Target, a DUF1801 domain-containing protein from Flavobacterium: MDTETASFFEKLSHPLQAGILHLRDGIKNSFPSLRENIKWNAPNYQYKDIDFLTFNLAKPKEIRLVLHRGAKVKEALTDNLIDDQSGLLQWAAKDRAILTFSSMDEITAQEQNLKAIIQKWMDRL

Starting nanobody: QVQLQESGGGVVGPGGSLRLACAFSGRGASSMIMAWFRQTPGEERDFVAAISSSGRDISYGDFVEGRFTITRDNAKNTVNLQMNFLKPEDTADYYCAAIIQGFPALGDNYWGQGTQVTVSS

The predicted pose of the binder on its target:
């Protein structure tokens, strides 16, 4: 874990801090091959050097996780990158989707769906 | 509170170039992600480019295809978009945005009023 990432979490001050830390621990434990760093002023995860999962913690009443394919030019998509039958994803583009949580109860209730979504996304990178 | 003011829009022929500028000010603006979006009538805003406060993180929308370059000058509090090899489909209103954190294509931004770019034969 790099110094910038450690500093971010040491200084974290957010009303949903317990939920953020729970999500972080779940991601790290379920997907140990991911590299964690800070990008876009937020915790960010890379698979095979591709940035694909980034927190957005700007709003005090919610936690957002953004799934994407990073900054590199990629092949055009005809459909959304993955099929999400859980309904958790709010799609912003075919390769960009948002999950939003407003409580620990929501995080816990959706934890297995989140893990399945992250695995499906990683398989398409 | 953050203030954003765009400039540099105009009319240019296909293959031409324009340089957009955005002056930013206000509490915390120097630490925010700066971005450009564009919008055509009847459509949602499309992500064009973003740059982090340090300049380390840069991202472009897929349609940019290497033609645009975003830069940032924190000493002058400006962010610029150099647009080269312009096509008629680049015609849009271009908006500067400031984002506290997170991947830039999402929603909760401070916005400028926009500057119009027209690419016509």
């Amino acid at each position: 874990m790099d110094t910038e990432t450690a500093s971010f979490f040491e200084k974290l001050s957010h009303p949903l801090q317990a939920g953020i830390l729970h999500l972080r621990d779940g991601i790290k434990n379920s997907f140990p091959s991911l590299r964690e760093n800070i990008k876009w002023n937020a915790p960010n995860y890379q698979y095979k050097d591709i940035d694909f999962l980034t927190f957005n913690l700007a709003k005090p009443k919610e936690i957002r996780l953004v799934l994407h394919r990073g900054a590199k030019v990629k092949e055009a998509l005809t459909d959304n990158l993955i099929d999400d039958q859980s309904g958790l994803l709010q799609w912003a583009a075919k390769d960009r989707a948002i999950l939003t949580f407003s409580s620990m109860d929501e995080i816990t209730a959706q934890e297995q769906n989140l893990k399945a979504i992250i695995q499906k996304w990683m398989d398409r990178l | 509170q953050v203030q954003l003011q765009e400039s540099g829009g105009g009319v240019v022929g296909p293959g031409g170039s324009l340089r957009l500028a955005c002056a930013f000010s206000g509490r915390g603006a120097s630490s925010m992600i700066m971005a450009w979006f564009r919008q055509t009538p009847g459509e949602e805003r499309d992500f064009v480019a973003a740059i982090s406060s340090s300049g380390r993180d840069i991202s472009y929308g897929d349609f940019v295809e290497g033609r645009f370059t975003i830069t940032r000058d924190n000493a002058k509090n400006t962010v610029n978009l150099q647009m080269n090899f312009l096509k008629p489909e680049d015609t849009a209103d271009y908006y500067c945005a400031a984002i506290i954190q997170g991947f830039p294509a999402l929603g909760d931004n401070y916005w400028g009023q926009g500057t119009q770019v027209t690419v016509s034969s």

The site spanned the target's strands and loops around Trp40, Asn41, Val66 and Arg96, with the helical Glu4 at its edge. Nanobody numbering is sequential along the chain. All structures and effects described here came from prediction and may not match real binding. Each round was compared with the reference, the best design up to that point.

## Round 1

Asp57Ala in CDR2 was paired with Leu106Phe in CDR3. Asp57 had rested on the target's Lys39 and Trp40, hydrogen bonding to the Trp40 backbone, while Leu106 lay against Val66, Ala92 and Ile98. Predicted affinity fell sharply, and no reliable binding arrangement emerged. The lost hydrogen bond or crowding by the ring could have been responsible.

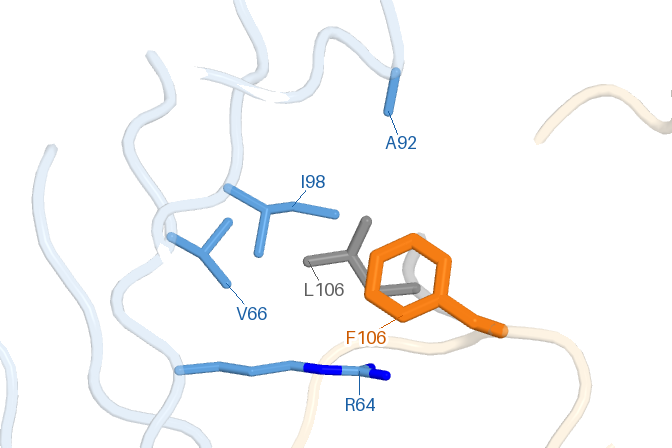
Leu106Phe laid on the reference pose near Val66, Ala92 and Ile98, with the old side chain gray, the new one orange and target residues blue. Here and below, any dashes link polar atoms that lie close in one sampled model; the text follows the consensus of the predictions, so the two can differ.

## Round 2

Phe103Tyr and Ala105Glu both altered CDR3. Phe103 had contacted the target's Val66, His68 and Arg96, and Ala105 only grazed Arg96. The pair was expected to enhance affinity and became the reference. Tyr103 kept the ring's contacts, while Glu105 settled against Arg96 in a salt bridge. That charge pairing plausibly contributed, though neither replacement was tried alone.

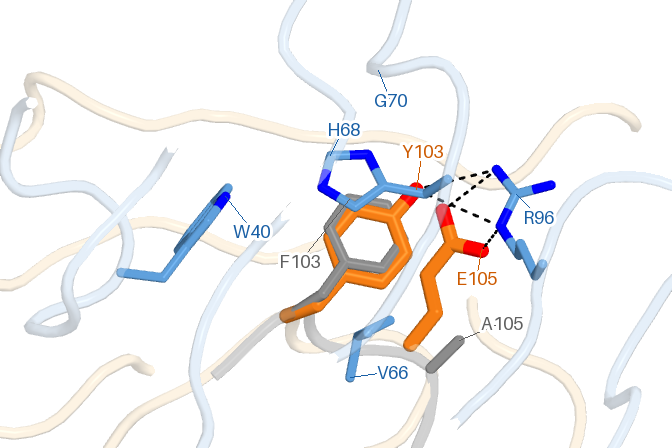
Phe103Tyr and Ala105Glu beside the target's Val66, His68 and Arg96.

## Round 3

Arg56Lys in CDR2 came with Gln101Tyr in CDR3. Arg56 had formed a salt bridge with the target's Glu4 and a hydrogen bond to the Ile38 backbone. Gln101 had nestled against Asn41, Leu57 and Ala58, bonding to the Leu57 backbone. This variant came out far behind in the prediction, without a dependable pose. Since lysine preserves the charge, the bulky tyrosine was the likelier cause.

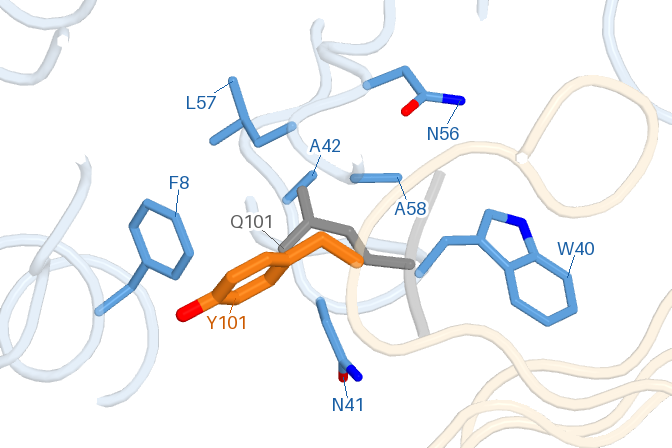
Gln101Tyr among the target's Asn41, Leu57 and Ala58.

## Round 4

CDR3 received Gln101Thr, Glu105Leu and Asn109Ser. Gln101 had sat by the target's Asn41, Leu57 and Ala58, Glu105 had paired with Arg96, and Asn109 had no lasting contact. Predicted affinity decreased steeply.

Thr101 kept those neighbors and bonded to the Trp40 and Asn41 backbone, Leu105 touched Val66, Arg96 and Ile98, and Ser109 stayed free. The binder's Asp57 lost its hydrogen bond, and Leu106 left Val66 and Ala92. Leucine at 105 may have competed with Leu106 while also giving up the salt bridge.

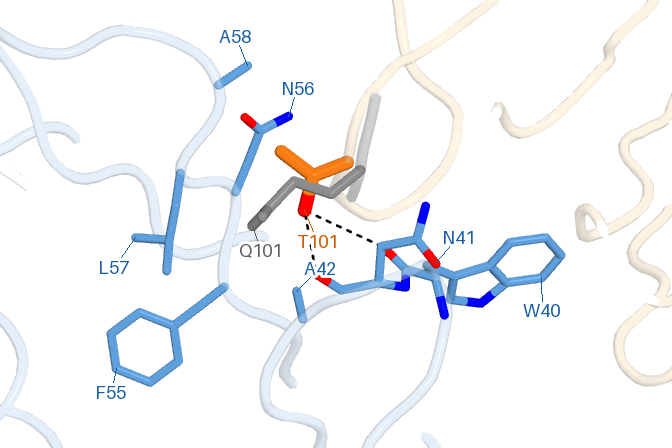
Gln101Thr near the target's Trp40, Asn41, Leu57 and Ala58.

## Round 5

Ile33Arg in CDR1 and Ser52Asp in CDR2 changed residues that had pressed against the target's Trp40. They were expected to hurt badly, and the complex could not be placed with confidence. Charged groups probably made poor neighbors for the largely nonpolar indole ring.

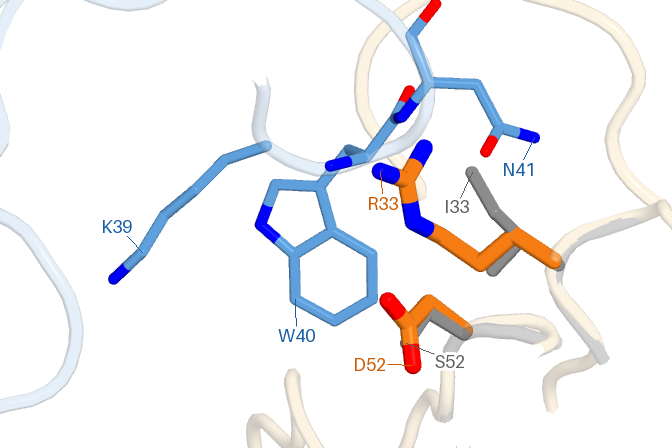
Ile33Arg and Ser52Asp laid on the reference pose around the target's Trp40.

## Round 6

Gly102Glu and Glu105Trp were made in CDR3. Gly102 had shared a backbone hydrogen bond with the target's Trp40, and Glu105 a salt bridge with Arg96. A large drop in predicted affinity followed, leaving the pose uncertain. There may have been no room for a side chain at 102, and tryptophan could not supply the charge at 105.

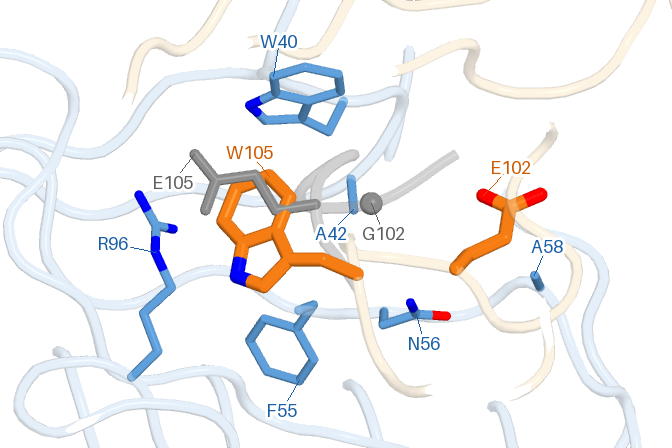
Gly102Glu and Glu105Trp with the target's Trp40, Asn56 and Arg96.

## Round 7

Arg56Lys, Gln101Thr and Tyr103Phe were combined. Arg56 had engaged the target's Glu4 and Ile38, Gln101 the Asn41, Leu57 and Ala58 patch, and Tyr103 had touched Val66, His68 and Arg96. The combination was expected to reduce affinity. All the new residues kept those partners, although Thr101 bonded to the backbone of Asn41 instead of Leu57, and the binder's Leu106 slipped off Ala92. These small shifts offered no clear explanation.

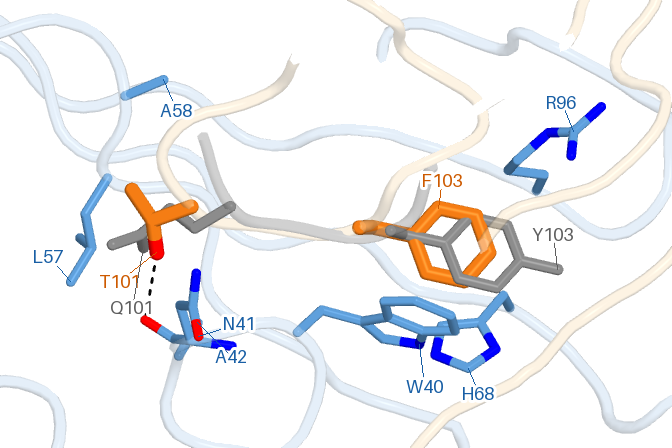
Gln101Thr and Tyr103Phe near the target's Asn41, Leu57, His68 and Arg96.

## Round 8

Ile58Val in CDR2 joined Gln101Ser and Gly102Phe. Ile58 had only brushed the target's Trp40, Gln101 had lain against Asn41, Leu57 and Ala58, and Gly102 had bonded to the Trp40 backbone. Predicted affinity fell heavily, with no trustworthy pose. A ring in place of glycine seemed the most disruptive change, though serine may also have weakened the packing at 101.

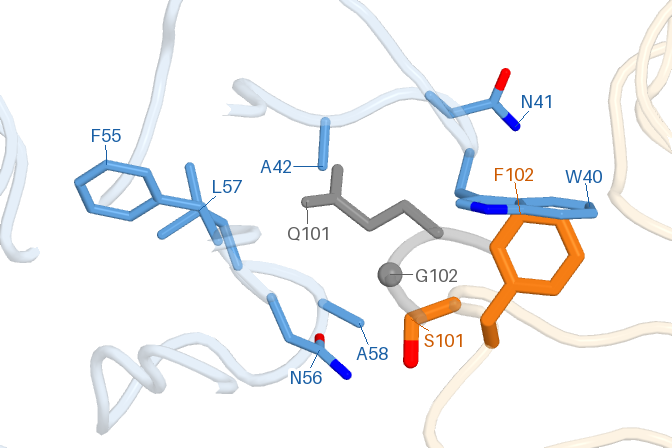
Gln101Ser and Gly102Phe laid on the reference pose by the target's Trp40, Asn41 and Leu57.

## Round 9

Arg56Lys and Gln101Thr were tried as a pair, at the positions facing the target's Glu4 and Ile38 and its Asn41, Leu57 and Ala58. Predicted affinity held about level, and the reference stayed. Lys56 reproduced the arginine's bonds and Thr101 bonded to the Asn41 backbone, while the binder's Leu106 lost Val66. Round 7 differed only by Tyr103Phe, so tyrosine appeared preferable in this background, although no hydrogen bond from its hydroxyl was seen.

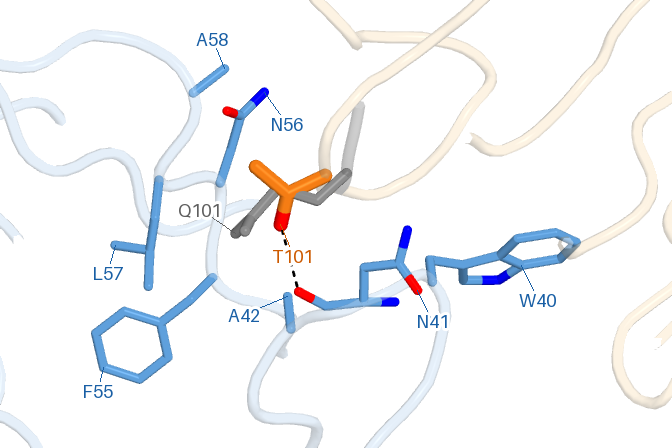
Gln101Thr beside the target's Asn41, Leu57 and Ala58.

## Round 10

Arg56Tyr accompanied Leu106Val. Arg56 had bonded to the target's Glu4 and Ile38, and Leu106 had covered Val66, Ala92 and Ile98. The variant came out roughly even in the prediction and was not kept. Tyr56 found no stable partner, the binder's Asp57 lost its hydrogen bond, and Val106 touched Val66, Arg96 and Ile98. The bonds at the CDR2 edge seemed dispensable here, unless valine offset their loss.

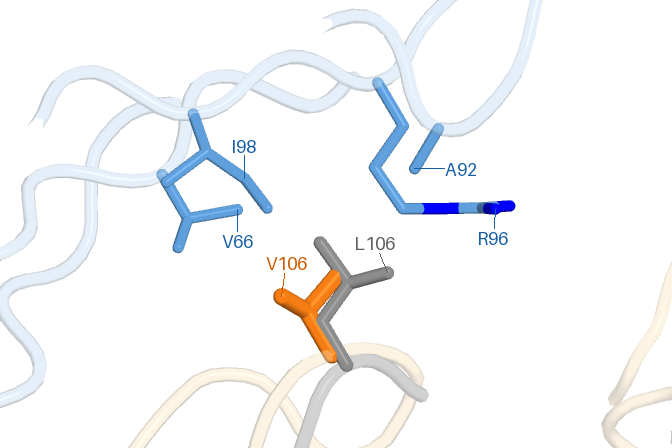
Leu106Val against the target's Val66, Arg96 and Ile98.

## Round 11

Ile33Leu, Ile58Ala and Gly102Ser all bordered the target's Trp40, which Ile33 had leaned on, Ile58 had skimmed and Gly102 had hydrogen bonded. The set was expected to reduce affinity greatly, and no convincing complex formed. Even these modest changes may have spoiled a close fit around the tryptophan, though none could be singled out.

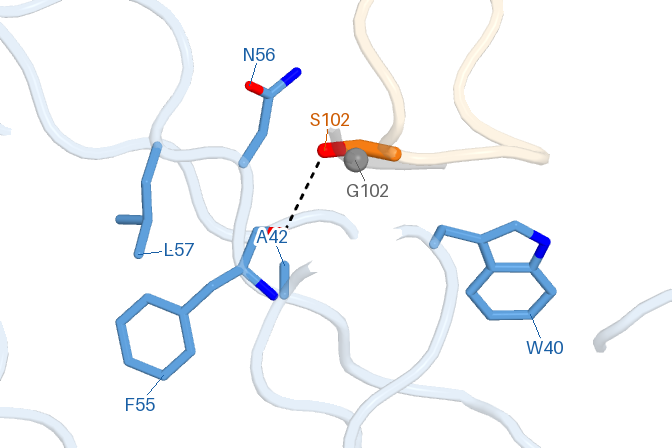
Gly102Ser near the target's Trp40, Ala42 and Asn56.

## Round 12

Arg56Lys was paired with Ile100Lys in CDR3. Arg56 had held the target's Glu4 and Ile38, while Ile100 touched Ala58 and bonded through its backbone to Asn41. Predicted affinity rose, and both replacements entered the reference. Each lysine kept its predecessor's contacts, and the binder's Leu106 lost Val66, so the contacts did not account for the gain.

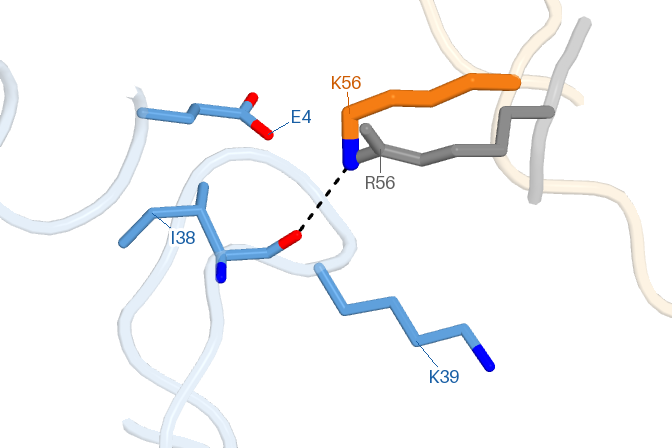
Arg56Lys with the target's Glu4, Ile38 and Lys39.

## Round 13

Ile33Glu came with Ser53Asp in CDR2. Ile33 had supported the target's Trp40, and Ser53 had lightly touched Asn41. The prediction put this variant far behind and could not settle on a pose. As in round 5, burying charge beside the tryptophan was a plausible cost.

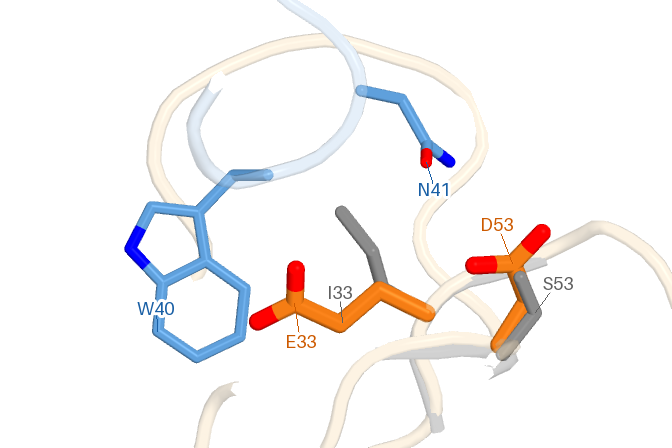
Ile33Glu and Ser53Asp laid on the reference pose near the target's Trp40 and Asn41.

## Round 14

Gln101Thr, Gly107Ala and Asn109Lys were introduced in CDR3. Gln101 had contacted the target's Asn41, Leu57 and Ala58, with hydrogen bonds to Asn41, Asn56 and Leu57. Gly107 had grazed Asn56, and Asn109 had no steady partner. Predicted affinity increased, making this the new reference.

Thr101 retained the packing and the bond to the Asn41 backbone, Ala107 still only grazed Asn56, and Lys109 stayed free. With no new contacts to explain the gain, a steadier loop was one possibility.

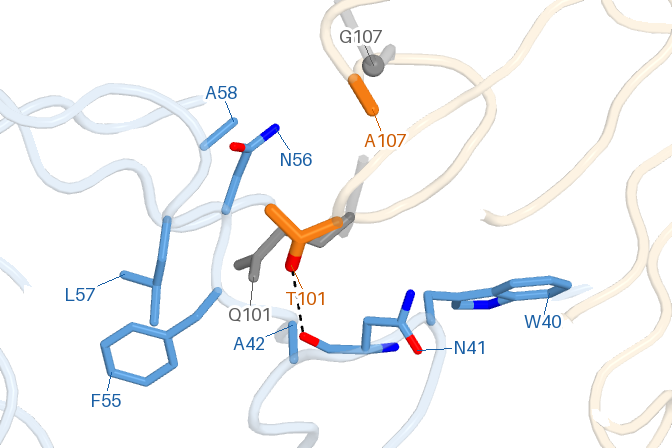
Gln101Thr and Gly107Ala near the target's Asn41, Asn56, Leu57 and Ala58.

## Round 15

Ile51Val in CDR2 joined Tyr103Phe and Asp108Ala in CDR3. Ile51 had scarcely reached the target's Trp40, Tyr103 had rested on Val66, His68 and Arg96, and Asp108 had formed a salt bridge with Arg64. Together they were expected to hurt. Val51 remained marginal, Phe103 now touched Trp40, Thr54 and His68, and Ala108 had no partner. Both the lost charge pair and the altered ring contacts may have mattered.

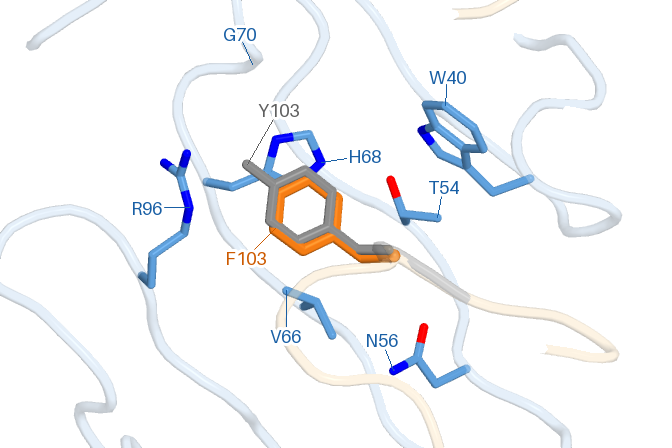
Tyr103Phe among the target's Trp40, Thr54, His68 and Arg96.

## Round 16

Asp57Gly and Tyr103Ala replaced the binder's contacts with the target's Lys39 and Trp40, and with Val66, His68 and Arg96, respectively. Predicted affinity decreased markedly. Gly57 hardly reached its old partners, Ala103 touched only Thr54, and the binder's Lys56 lost its bond to Ile38. The smaller residues probably left both areas underfilled.

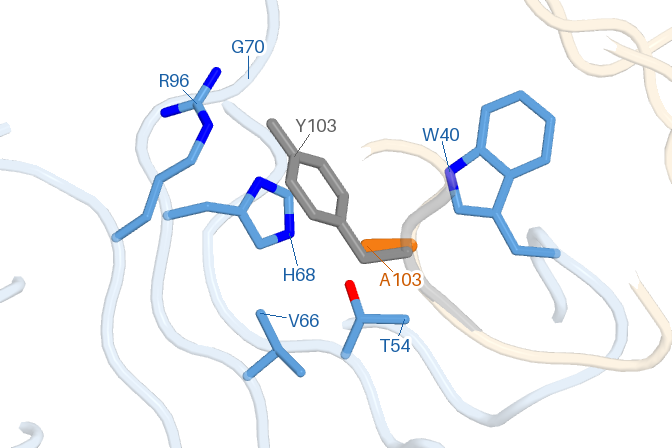
Tyr103Ala near the target's Thr54, Val66, His68 and Arg96.

## Round 17

Asp57Gln was combined with Tyr103Asp. Asp57 had lain on the target's Lys39 and Trp40, and Tyr103 on Val66, His68 and Arg96. The pair was expected to reduce affinity substantially.

The pose shifted, with Gln57 touching Lys39 and bonding to the Ile38 and Trp40 backbone, and Asp103 forming a salt bridge with Arg96. The binder's Lys56 lost its Ile38 bond, and Ser59 left Trp40. The new polar contacts apparently could not make up for the lost packing.

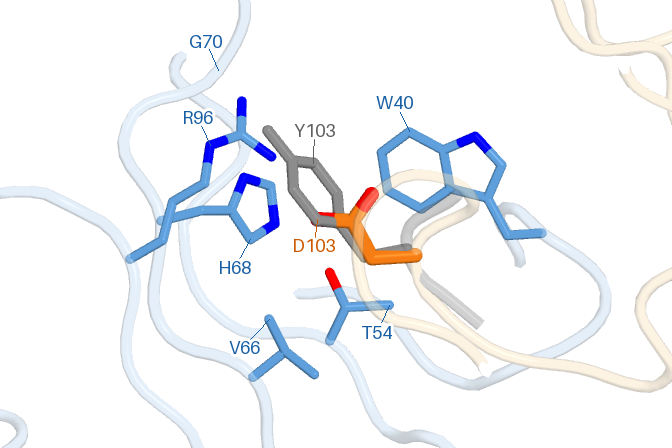
Tyr103Asp by the target's Val66, His68 and Arg96.

## What the predictions favored

The best design came from round 14: QVQLQESGGGVVGPGGSLRLACAFSGRGASSMIMAWFRQTPGEERDFVAAISSSGKDISYGDFVEGRFTITRDNAKNTVNLQMNFLKPEDTADYYCAAIKTGYPELADKYWGQGTQVTVSS

It carried Arg56Lys, Ile100Lys, Gln101Thr, Phe103Tyr, Ala105Glu, Gly107Ala and Asn109Lys, and came out far ahead of the start in the prediction, with a confidently modelled interface.

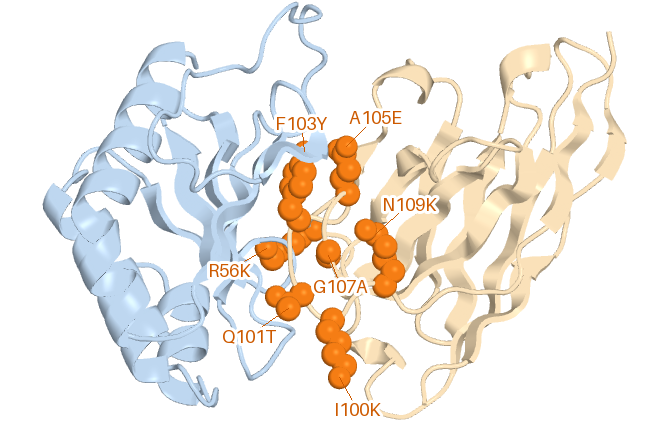
The final complex, with the target pale blue, the binder pale orange and side chains that differ from the start as orange spheres.

The predictions favored a snug, uncharged surface against the target's Trp40, built from the binder's Ile33, Ala50, Ser52, Ser59 and Pro104, with Asp57 and Gly102 bonding to the Trp40 backbone. Threonine or glutamine suited binder position 101, beside the target's Asn41, Leu57 and Ala58. An aromatic ring, preferably tyrosine, suited 103, and leucine or valine at 106 covered Ile98.

Complementary charges completed the interface: the binder's Glu105 met Arg96, Asp108 met Arg64, and Lys56 met Glu4, though that last pairing looked less necessary. The predictions argued against charge at binder positions 33, 52 and 53, any side chain at 102, a large ring at 101, and giving up Asp57, Glu105 or the ring at 103. Because replacements always came in groups, most of these single-position preferences remained inferences.